# Substitutions in a minibinder against osmotin-like protein

The target was an osmotin-like protein from flowering plants (Mesangiospermae).

Target sequence: MAKTTSPLTAVSLVDGFNVPMTVTPHEGKGQCPVVGCRADLLATCPERLQLRSPHGHGPVIACKSGCEAFGTDELCCRNHYNSPQTCRASSYSEFFKHSCPSTFTYAHDNPSLMHECSSPRELKVIFCH

Starting binder: GEPYVVIRSIEAPPGWRARVRQLPPGEPKTPSEALQAIQRRRSLDPEDVLRRPLAQLILREGDPLPPVEIELSPLSEAERQ

Computed backbone of the complex, before any changes:
């Protein structure tokens, strides 16, 4: 028999955050929780992760991931750090994880953040203010 | 086929319109491979972050959903009432 797989598993913040986003599966089978991030992370974004507009003089418009802000192999899980054993949570990824625990916050985050939700009839995507 | 999840409801931020396009399916990736592909992108452009959400859906390997693109655009003056 051909193997079939569930399509929706997680929301990722590994690129950072600009607007709250949640995803609600409806009429799926298995584990179909609401996933994503409802918190307004721009309000509490650490200064070193802030992206401001225009050209750094305006309001915070995004909260960068540590990888985006600093570009190191360790924060980006590259090269020597490209495995679950060598790439771990950082203080930067913990900021996102604390507020939004159901999201991937770095590239080798816990695979149990994937949820087995099969054949939902709808994915409802909500962008919160 | 018909093996993809349908996005039927999107609630955009106030003053914005959200548009969804379904794209052709790519090759399946593990979650780690998908996340690493994301992290290989260029540095964030301030104008770009005003037009798209940075949070992303992760697709399961093996039988992937068609990728979607969500684009946010400001409402026109007439629409803003």
């Amino acid at each position: 028999m051909a193997k079939t797989t569930s399509p929706l598993t997680a929301v990722s913040l590994v690129d950072g955050f600009n607007v709250p986003m949640t995803v609600t599966p409806h009429e799926g089978k298995g584990q179909c929780p609401v996933v994503g991030c409802r918190a307004d992370l721009l309000a509490t974004c650490p200064e070193r992760l802030q992206l401001r507009s225009p050209h750094g003089h305006g309001p915070v418009i995004a909260c960068k991931s540590g990888c985006e802000a600093f570009g190191t192999d360790e924060l980006c899980c590259r090269n020597h750090y490209n495995s679950p054993q060598t790439c771990r949570a950082s203080s930067y990824s913990e900021f996102f994880k604390h507020s939004c625990p159901s999201t991937f916050t770095y590239a080798h985050d816990n695979p149990s953040l994937m949820h087995e939700c099969s054949s939902p009839r709808e994915l409802k995507v909500i962008f919160c203010h | 086929g018909e093996p993809y999840v349908v996005i039927r409801s999107i609630e955009a931020p106030p003053g914005w319109r959200a548009r969804v396009r379904q794209l052709p399916p790519g090759e399946p990736k593990t979650p780690s491979e998908a996340l690493q592909a994301i992290q290989r992108r260029r540095s964030l452009d301030p104008e770009d972050v005003l037009r798209r959400p940075l949070a992303q859906l992760i697709l399961r390997e093996g039988d992937p959903l068609p990728p979607v693109e969500i684009e946010l655009s400001p409402l026109s003056e007439a629409e803003r009432q």

All structures and binding changes described here were computed predictions, not laboratory measurements.

## Pro46Val

For Pro46Val, the model expected binding to hold. In the binder's second helix, proline had only grazed target Leu51 and Ile61, whereas valine rested against Ile61. Binder Ser32 also gained hydrogen bonds to target Ala107 and His108, but these additions brought no clear advantage, and the starting design remained the current lead.

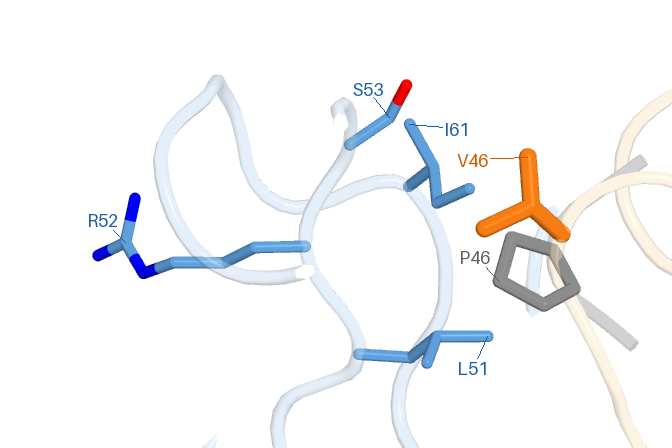
Pro46Val near target Leu51 and Ile61, with the old side chain in gray, the new one in orange and target residues in blue. Dashes in these pictures mark polar contacts in a single prediction; a bond that most other predictions lack is treated as absent in the text.

## Val6Leu

The Val6Leu variant was predicted to bind more tightly than the current lead. Valine, in a loop ahead of the binder's first strand, had met the target through a backbone hydrogen bond with Leu123. Leucine kept that bond and added packing against target Pro120 and Leu123, probably because its longer side chain could reach this nonpolar patch. The candidate became the current lead.

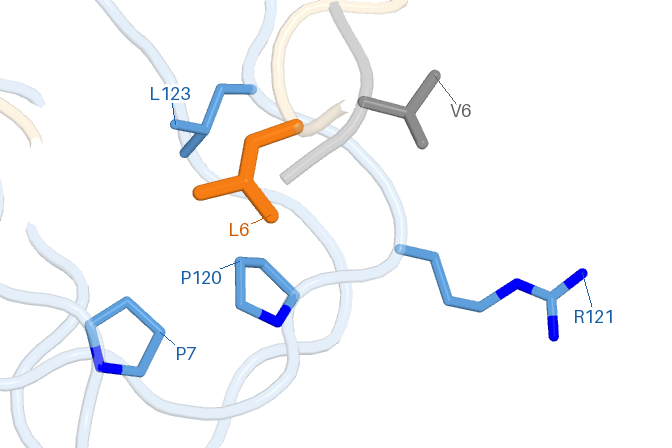
Val6Leu beside target Pro7, Pro120 and Leu123.

## Asp63Val

Against the target, the Asp63Val variant performed worse than the current lead in the prediction. Neither residue made a steady target contact from this loop, although binder Leu59 lost its packing against target Thr9. Replacing a charged residue with a branched, nonpolar one may have altered the loop and affected the interface indirectly. Asp63 stayed.

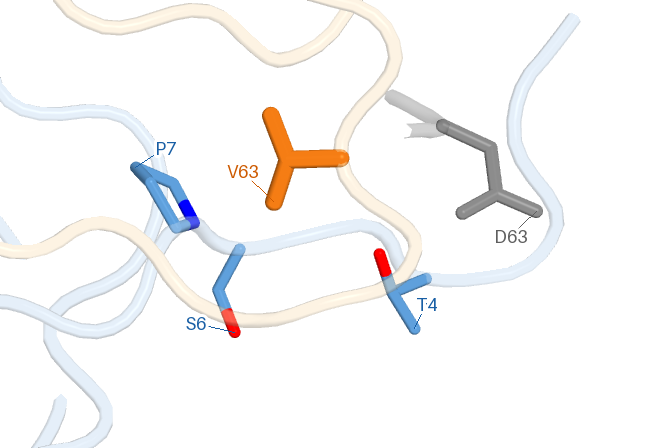
Asp63Val with target Thr4, Ser6 and Pro7, the old binder superimposed on the new pose.

## Leu35Val, Val49Leu and Glu61Asp

Following Leu35Val, Val49Leu and Glu61Asp, the modelled complex showed impaired binding. Position 35 in the first helix still touched target Val14, Phe104 and Ala107, and position 49 in the second helix also kept its partners. In a binder loop, Glu61 had leaned on target Pro7, which the shorter aspartate scarcely reached. The fit may have suffered at any of these sites, and all three substitutions were dropped.

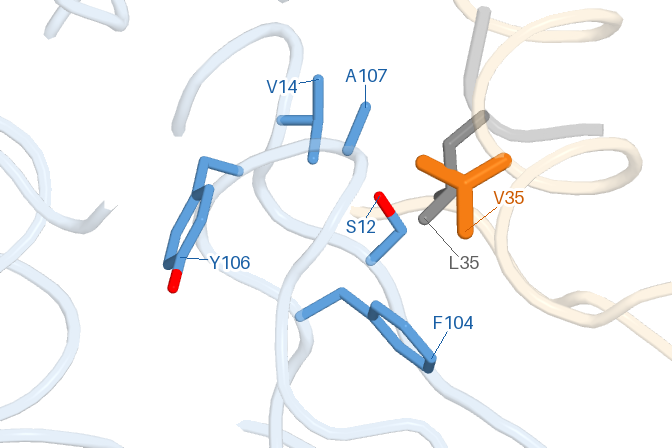
Leu35Val among target Val14, Phe104 and Ala107.

## Gln36Arg

For Gln36Arg, the model expected binding to fall. From the first helix, glutamine had hydrogen-bonded to target Asn82 and the backbone of Cys77 while resting against Ala107. Arginine merely brushed target Asn82 and His108. Glutamine's amide can both donate and accept hydrogen bonds, and the longer, charged arginine apparently could not reproduce that fit. Gln36 was retained.

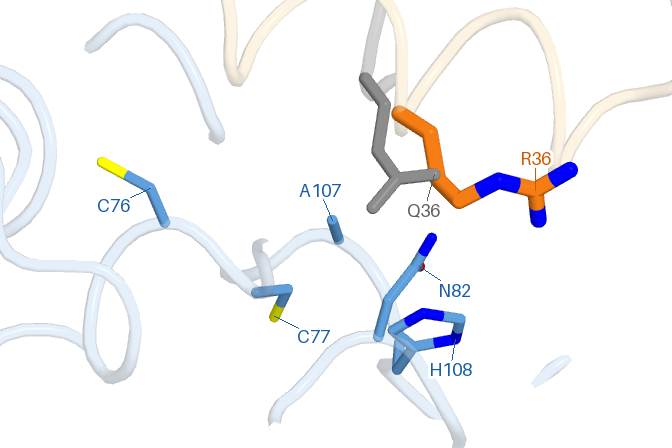
Gln36Arg with target Cys77, Asn82, Ala107 and His108.

## Ile58Leu

The Ile58Leu variant was predicted to bind about as tightly as the current lead. Both isomers, in the third strand, made a backbone hydrogen bond with target Ala10 and touched Met114. Leucine added packing against Ala10, while binder Arg8 and Glu61 lost contacts elsewhere. The site seemed to accept either shape, and the lead kept isoleucine.

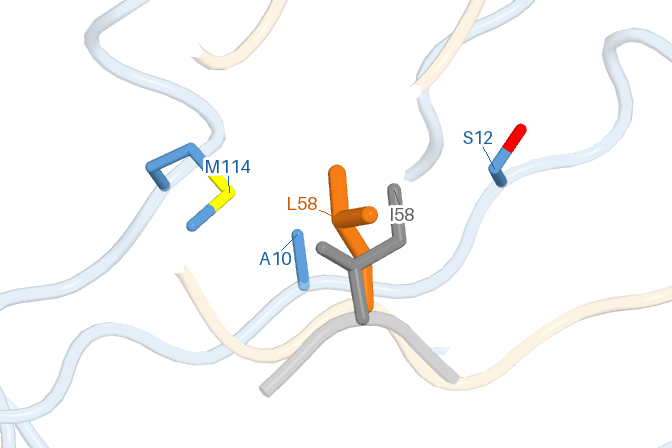
Ile58Leu next to target Ala10, Ser12 and Met114.

## Ile7Val, Arg42Trp and Arg52Met

The candidate carrying Ile7Val, Arg42Trp and Arg52Met performed far worse than the current lead in the prediction. Among these loop residues, Ile7 had lightly touched target Leu123 and Val125, Arg42 had grazed target Glu68, and Arg52 had bonded through its backbone to target Asn18. The model could not place the variant reliably, so no new contacts could explain the drop. It was discarded.

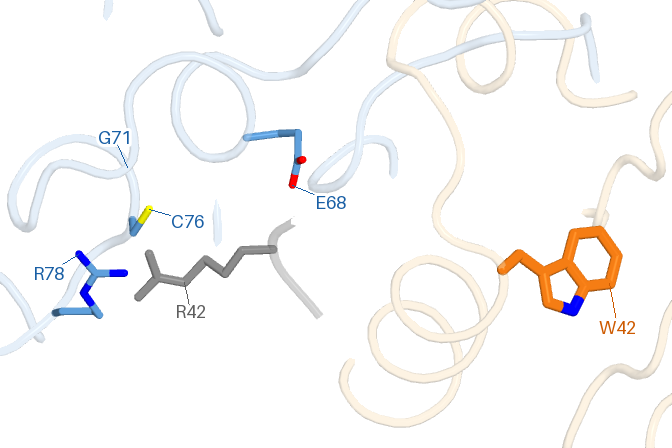
Arg42Trp near target Glu68, Cys76 and Arg78, the variant superimposed on the earlier design's pose.

## Ile7Leu, Ile10Met and Pro53Tyr

Following Ile7Leu, Ile10Met and Pro53Tyr, predicted binding was severely impaired. Ile7 had made only glancing contact, but Ile10 in the first strand and Pro53 in a loop had both rested against target Phe127. Longer or bulkier replacements might have crowded that ring, though the variant's position was too uncertain to tell. None of the three was kept.

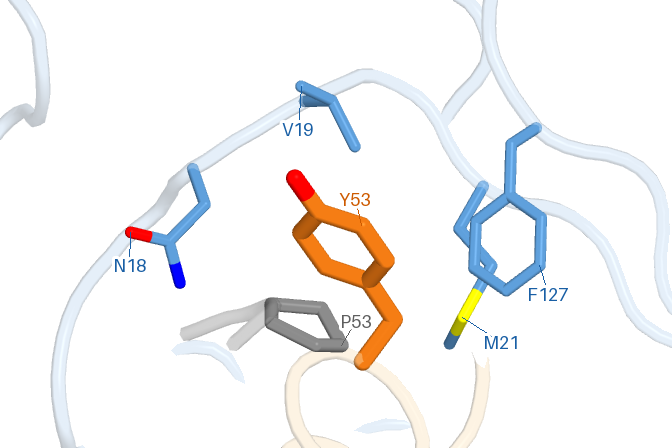
Pro53Tyr with target Asn18, Val19, Met21 and Phe127.

## Ser9Asp

For Ser9Asp, the model expected weaker binding. Serine in the first strand had hydrogen-bonded to target Glu122, touched Lys124 and paired with the backbone of Val125. No dependable arrangement emerged for the variant. Repulsion between aspartate and target Glu122 was a plausible cause, as was aspartate's poor fit to strands. Ser9 stayed.

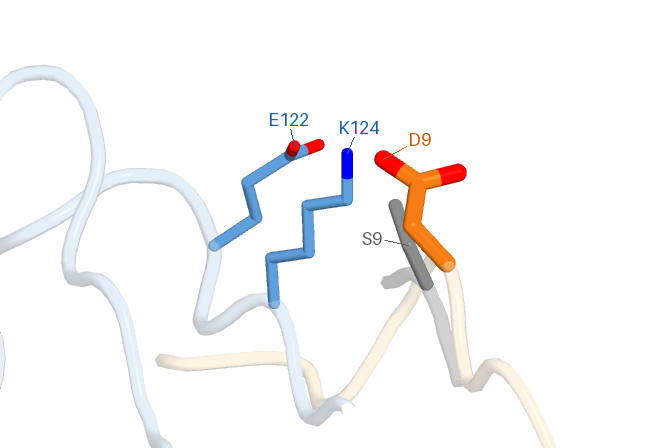
Ser9Asp beside target Glu122 and Lys124.

## Trp16Tyr

The Trp16Tyr variant was predicted to bind more tightly than the current lead. Neither aromatic residue, in the second strand, made steady contact with the target. Elsewhere, binder Pro14 gained packing against target Cys128, and binder Ile58 against target Ala10. The smaller ring may have let the binder settle differently, but no direct contact explained the gain. This candidate became the current lead, carrying Leu6 and Tyr16.

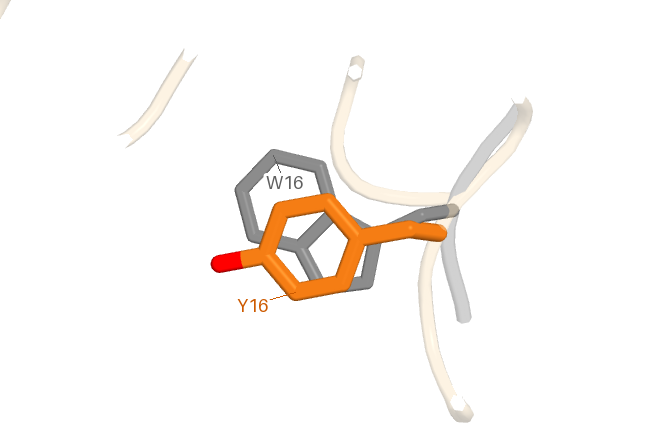
Trp16Tyr, with no target residue close enough to be drawn.

## Pro13Val

Against the target, the Pro13Val variant was computed to perform far worse than the current lead. Proline, just past the first strand, had nestled against target Val19 and Phe127, while valine had no steady partner. Binder Leu6, Ile7 and Arg8 also lost contacts, suggesting that proline's rigid ring helped align this whole stretch. Pro13 was retained.

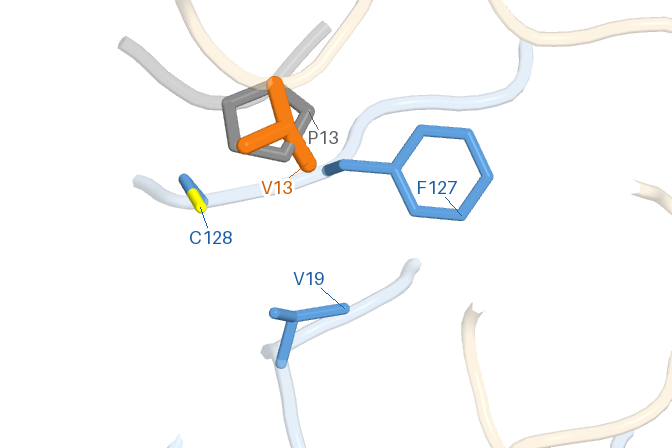
Pro13Val near target Val19, Phe127 and Cys128.

## Leu6Glu, Arg8Lys and Leu44Met

Following the loop substitutions Leu6Glu, Arg8Lys and Leu44Met, the modelled complex showed impaired binding. Glu6 kept the backbone bond but lost leucine's packing against target Pro7, Pro120 and Leu123. Lys8 lacked arginine's hydrogen bond to the backbone of target Arg121. Met44 gained contact with target Lys64 but gave up a backbone hydrogen bond to Glu68. Any of these losses could have contributed, and the candidate was set aside.

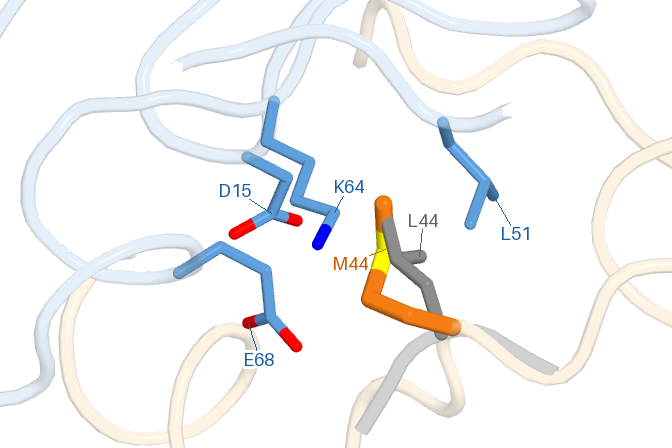
Leu44Met with target Asp15, Leu51, Lys64 and Glu68.

## Pro31Trp, Leu44Asn and Ile70Tyr

For Pro31Trp, Leu44Asn and Ile70Tyr, the model expected binding to fall sharply. In the first helix, Trp31 reached target Ala10 and Phe104 as well as proline's partner, Met114. In the fourth strand, Tyr70 added target Met21 to the existing contacts with Val125 and Phe127. However, loop residue Asn44 lost hold of target Glu68, and binder Ile7, Ile10 and Pro14 lost packing. The large rings may have gained contacts at the expense of the overall fit, though their effect was not isolated. The lead was unchanged.

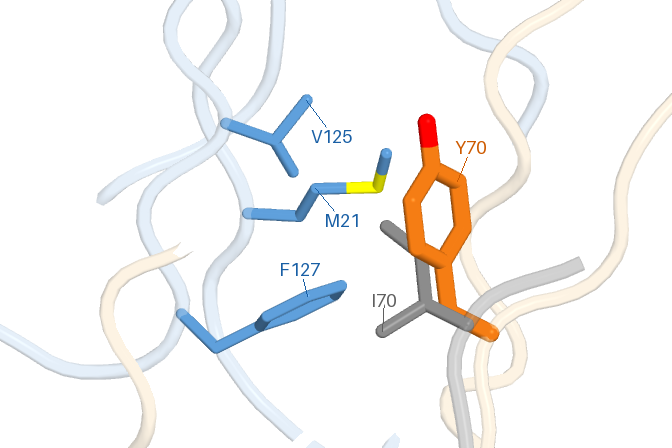
Ile70Tyr beside target Met21, Val125 and Phe127.

## Glu11Asp

The Glu11Asp variant was predicted to bind about as tightly as the current lead. Shortening this first-strand side chain removed its salt bridge and packing with target Lys124. Backbone hydrogen bonds with target Val125 and Phe127 survived, as did contact with Ile126, suggesting that strand pairing mattered more here than the charge pair. The lead kept Glu11.

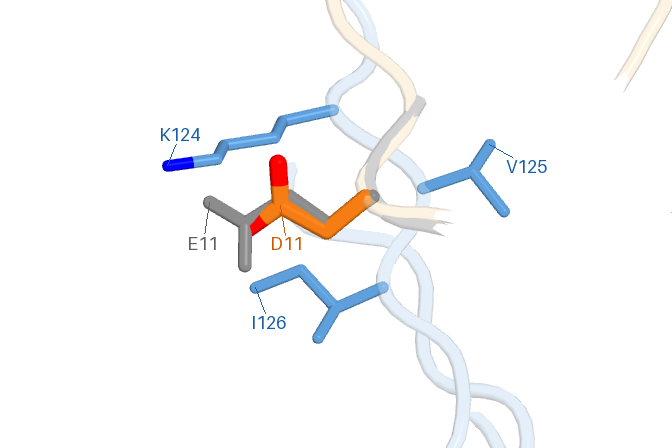
Glu11Asp alongside target Lys124, Val125 and Ile126.

## Pro53Ser, Leu57Ile and Pro64Arg

The candidate with Pro53Ser, Leu57Ile and Pro64Arg performed far better than the current lead in the prediction. Loop residue Ser53 kept proline's contact with target Phe127 but let go of Met21. In the third strand, Ile57 picked up target Met21 while retaining Val23. Loop position 64 had no steady target contact before or after. Elsewhere, binder Arg52 gained a salt bridge with target Asp15 and binder Pro31 reached target Phe104, while binder Ile58 lost some packing.

Removing prolines may have relaxed the loops, and isoleucine generally suits strands, but no single substitution could be credited. All three were carried forward into the current lead.

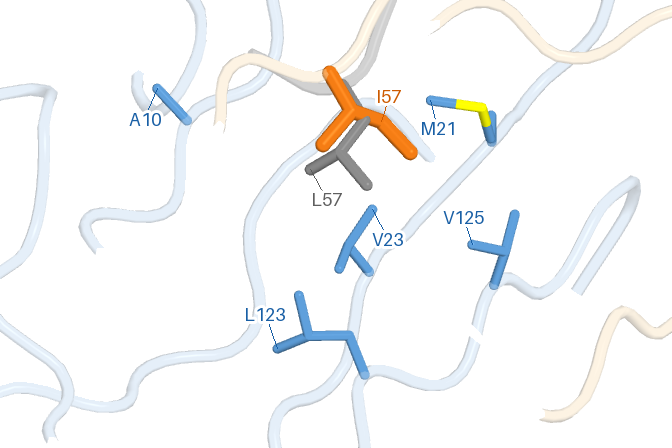
Leu57Ile among target Met21, Val23, Leu123 and Val125.

## Leu59Arg

Following Leu59Arg, predicted binding was severely impaired. Leucine in the third strand had lain against target Leu123, and with arginine the model found no trustworthy placement for the binder. Forcing a long, charged side chain into a nonpolar contact was the likely problem. Leu59 stayed.

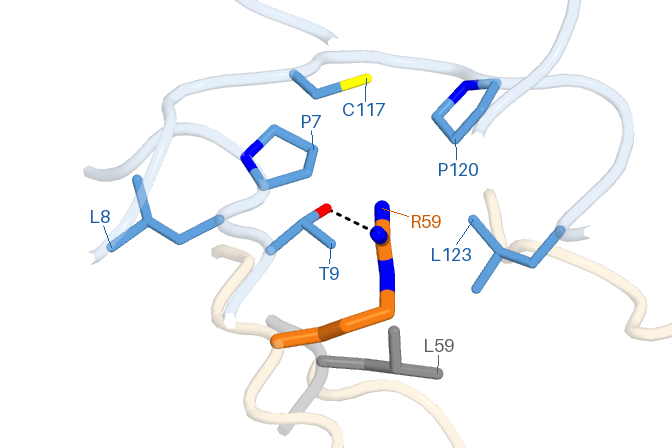
Leu59Arg with target Pro7, Thr9, Pro120 and Leu123.

## Ser9Arg, Arg41Tyr and Leu59Val

For Ser9Arg, Arg41Tyr and Leu59Val, the model expected binding to hold. Arg9 kept the backbone bond with target Val125 and added a salt bridge to Glu122, plus packing against Glu122 and Lys124. Loop position 41 had no steady target contact in either form. Val59 kept target Leu123 and also touched Pro7, consistent with a preference for nonpolar residues there. The extra contacts gave no net benefit, and the lead stood.

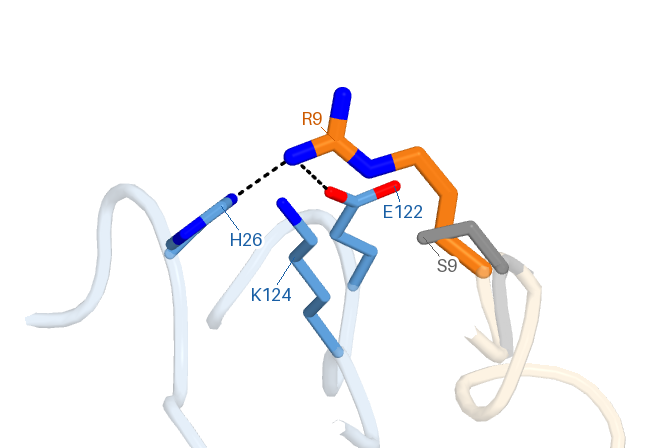
Ser9Arg near target His26, Glu122 and Lys124.

## Ser9Arg, Pro28Val and Ser43Asp

The variant with Ser9Arg, Pro28Val and Ser43Asp was predicted to bind about as tightly as the current lead. Arg9 again lay against target Glu122 and Lys124, this time without the salt bridge and close to the lysine's like charge, which may have offset the added packing. In the binder's loops, position 28 still lacked a steady partner and position 43 still only skimmed target Glu68. The substitutions were not adopted.

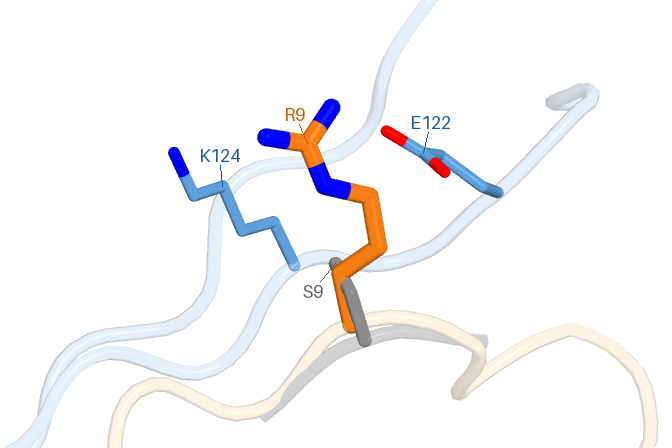
Ser9Arg beside target Glu122 and Lys124.

## The final design

The best design overall combined Val6Leu, Trp16Tyr, Pro53Ser, Leu57Ile and Pro64Arg. It was predicted to bind far better than the starting binder, and its interface was modelled with confidence.

Final binder: GEPYVLIRSIEAPPGYRARVRQLPPGEPKTPSEALQAIQRRRSLDPEDVLRRSLAQIILREGDRLPPVEIELSPLSEAERQ

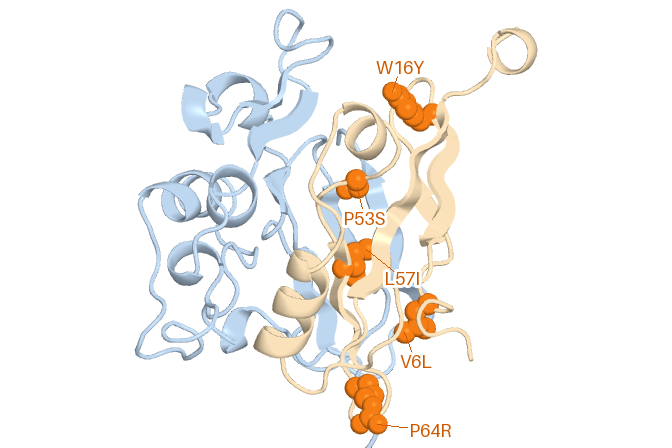
The whole final complex, with the target in pale blue, the binder in pale orange and the side chains that differ from the start as orange spheres.

## What this target wants from a binder

The predictions favored backbone pairing supported by well-fitted nonpolar side chains. Binder positions 6, 9 and 11 paired with target Leu123, Val125 and Phe127, while binder positions 56 and 58 paired with target Ser12 and Ala10. Around these bonds, the preferred binder residues were leucine at 6, proline at 13 and an aliphatic side chain at 59. Position 11 accepted either acidic residue, and position 58 either isoleucine or leucine.

On the first helix, the model preferred glutamine at 36, hydrogen-bonded to target Cys77 and Asn82. The best design also kept nonpolar residues at 10 and 70 against target Phe127, Leu35 against target Val14 and Phe104, and Leu44 against target Glu68, although none was varied alone. Tyr16 appeared to help indirectly, and Ser53, Ile57 and Arg64 were favored as a set.

The predictions argued against aspartate at binder position 9, valine at 13 or 63, and arginine at 36 or 59. Combinations that put large aromatic rings at positions already touching the target also fared badly. Extra contacts alone were a poor guide to predicted binding, since several candidates added them without improving.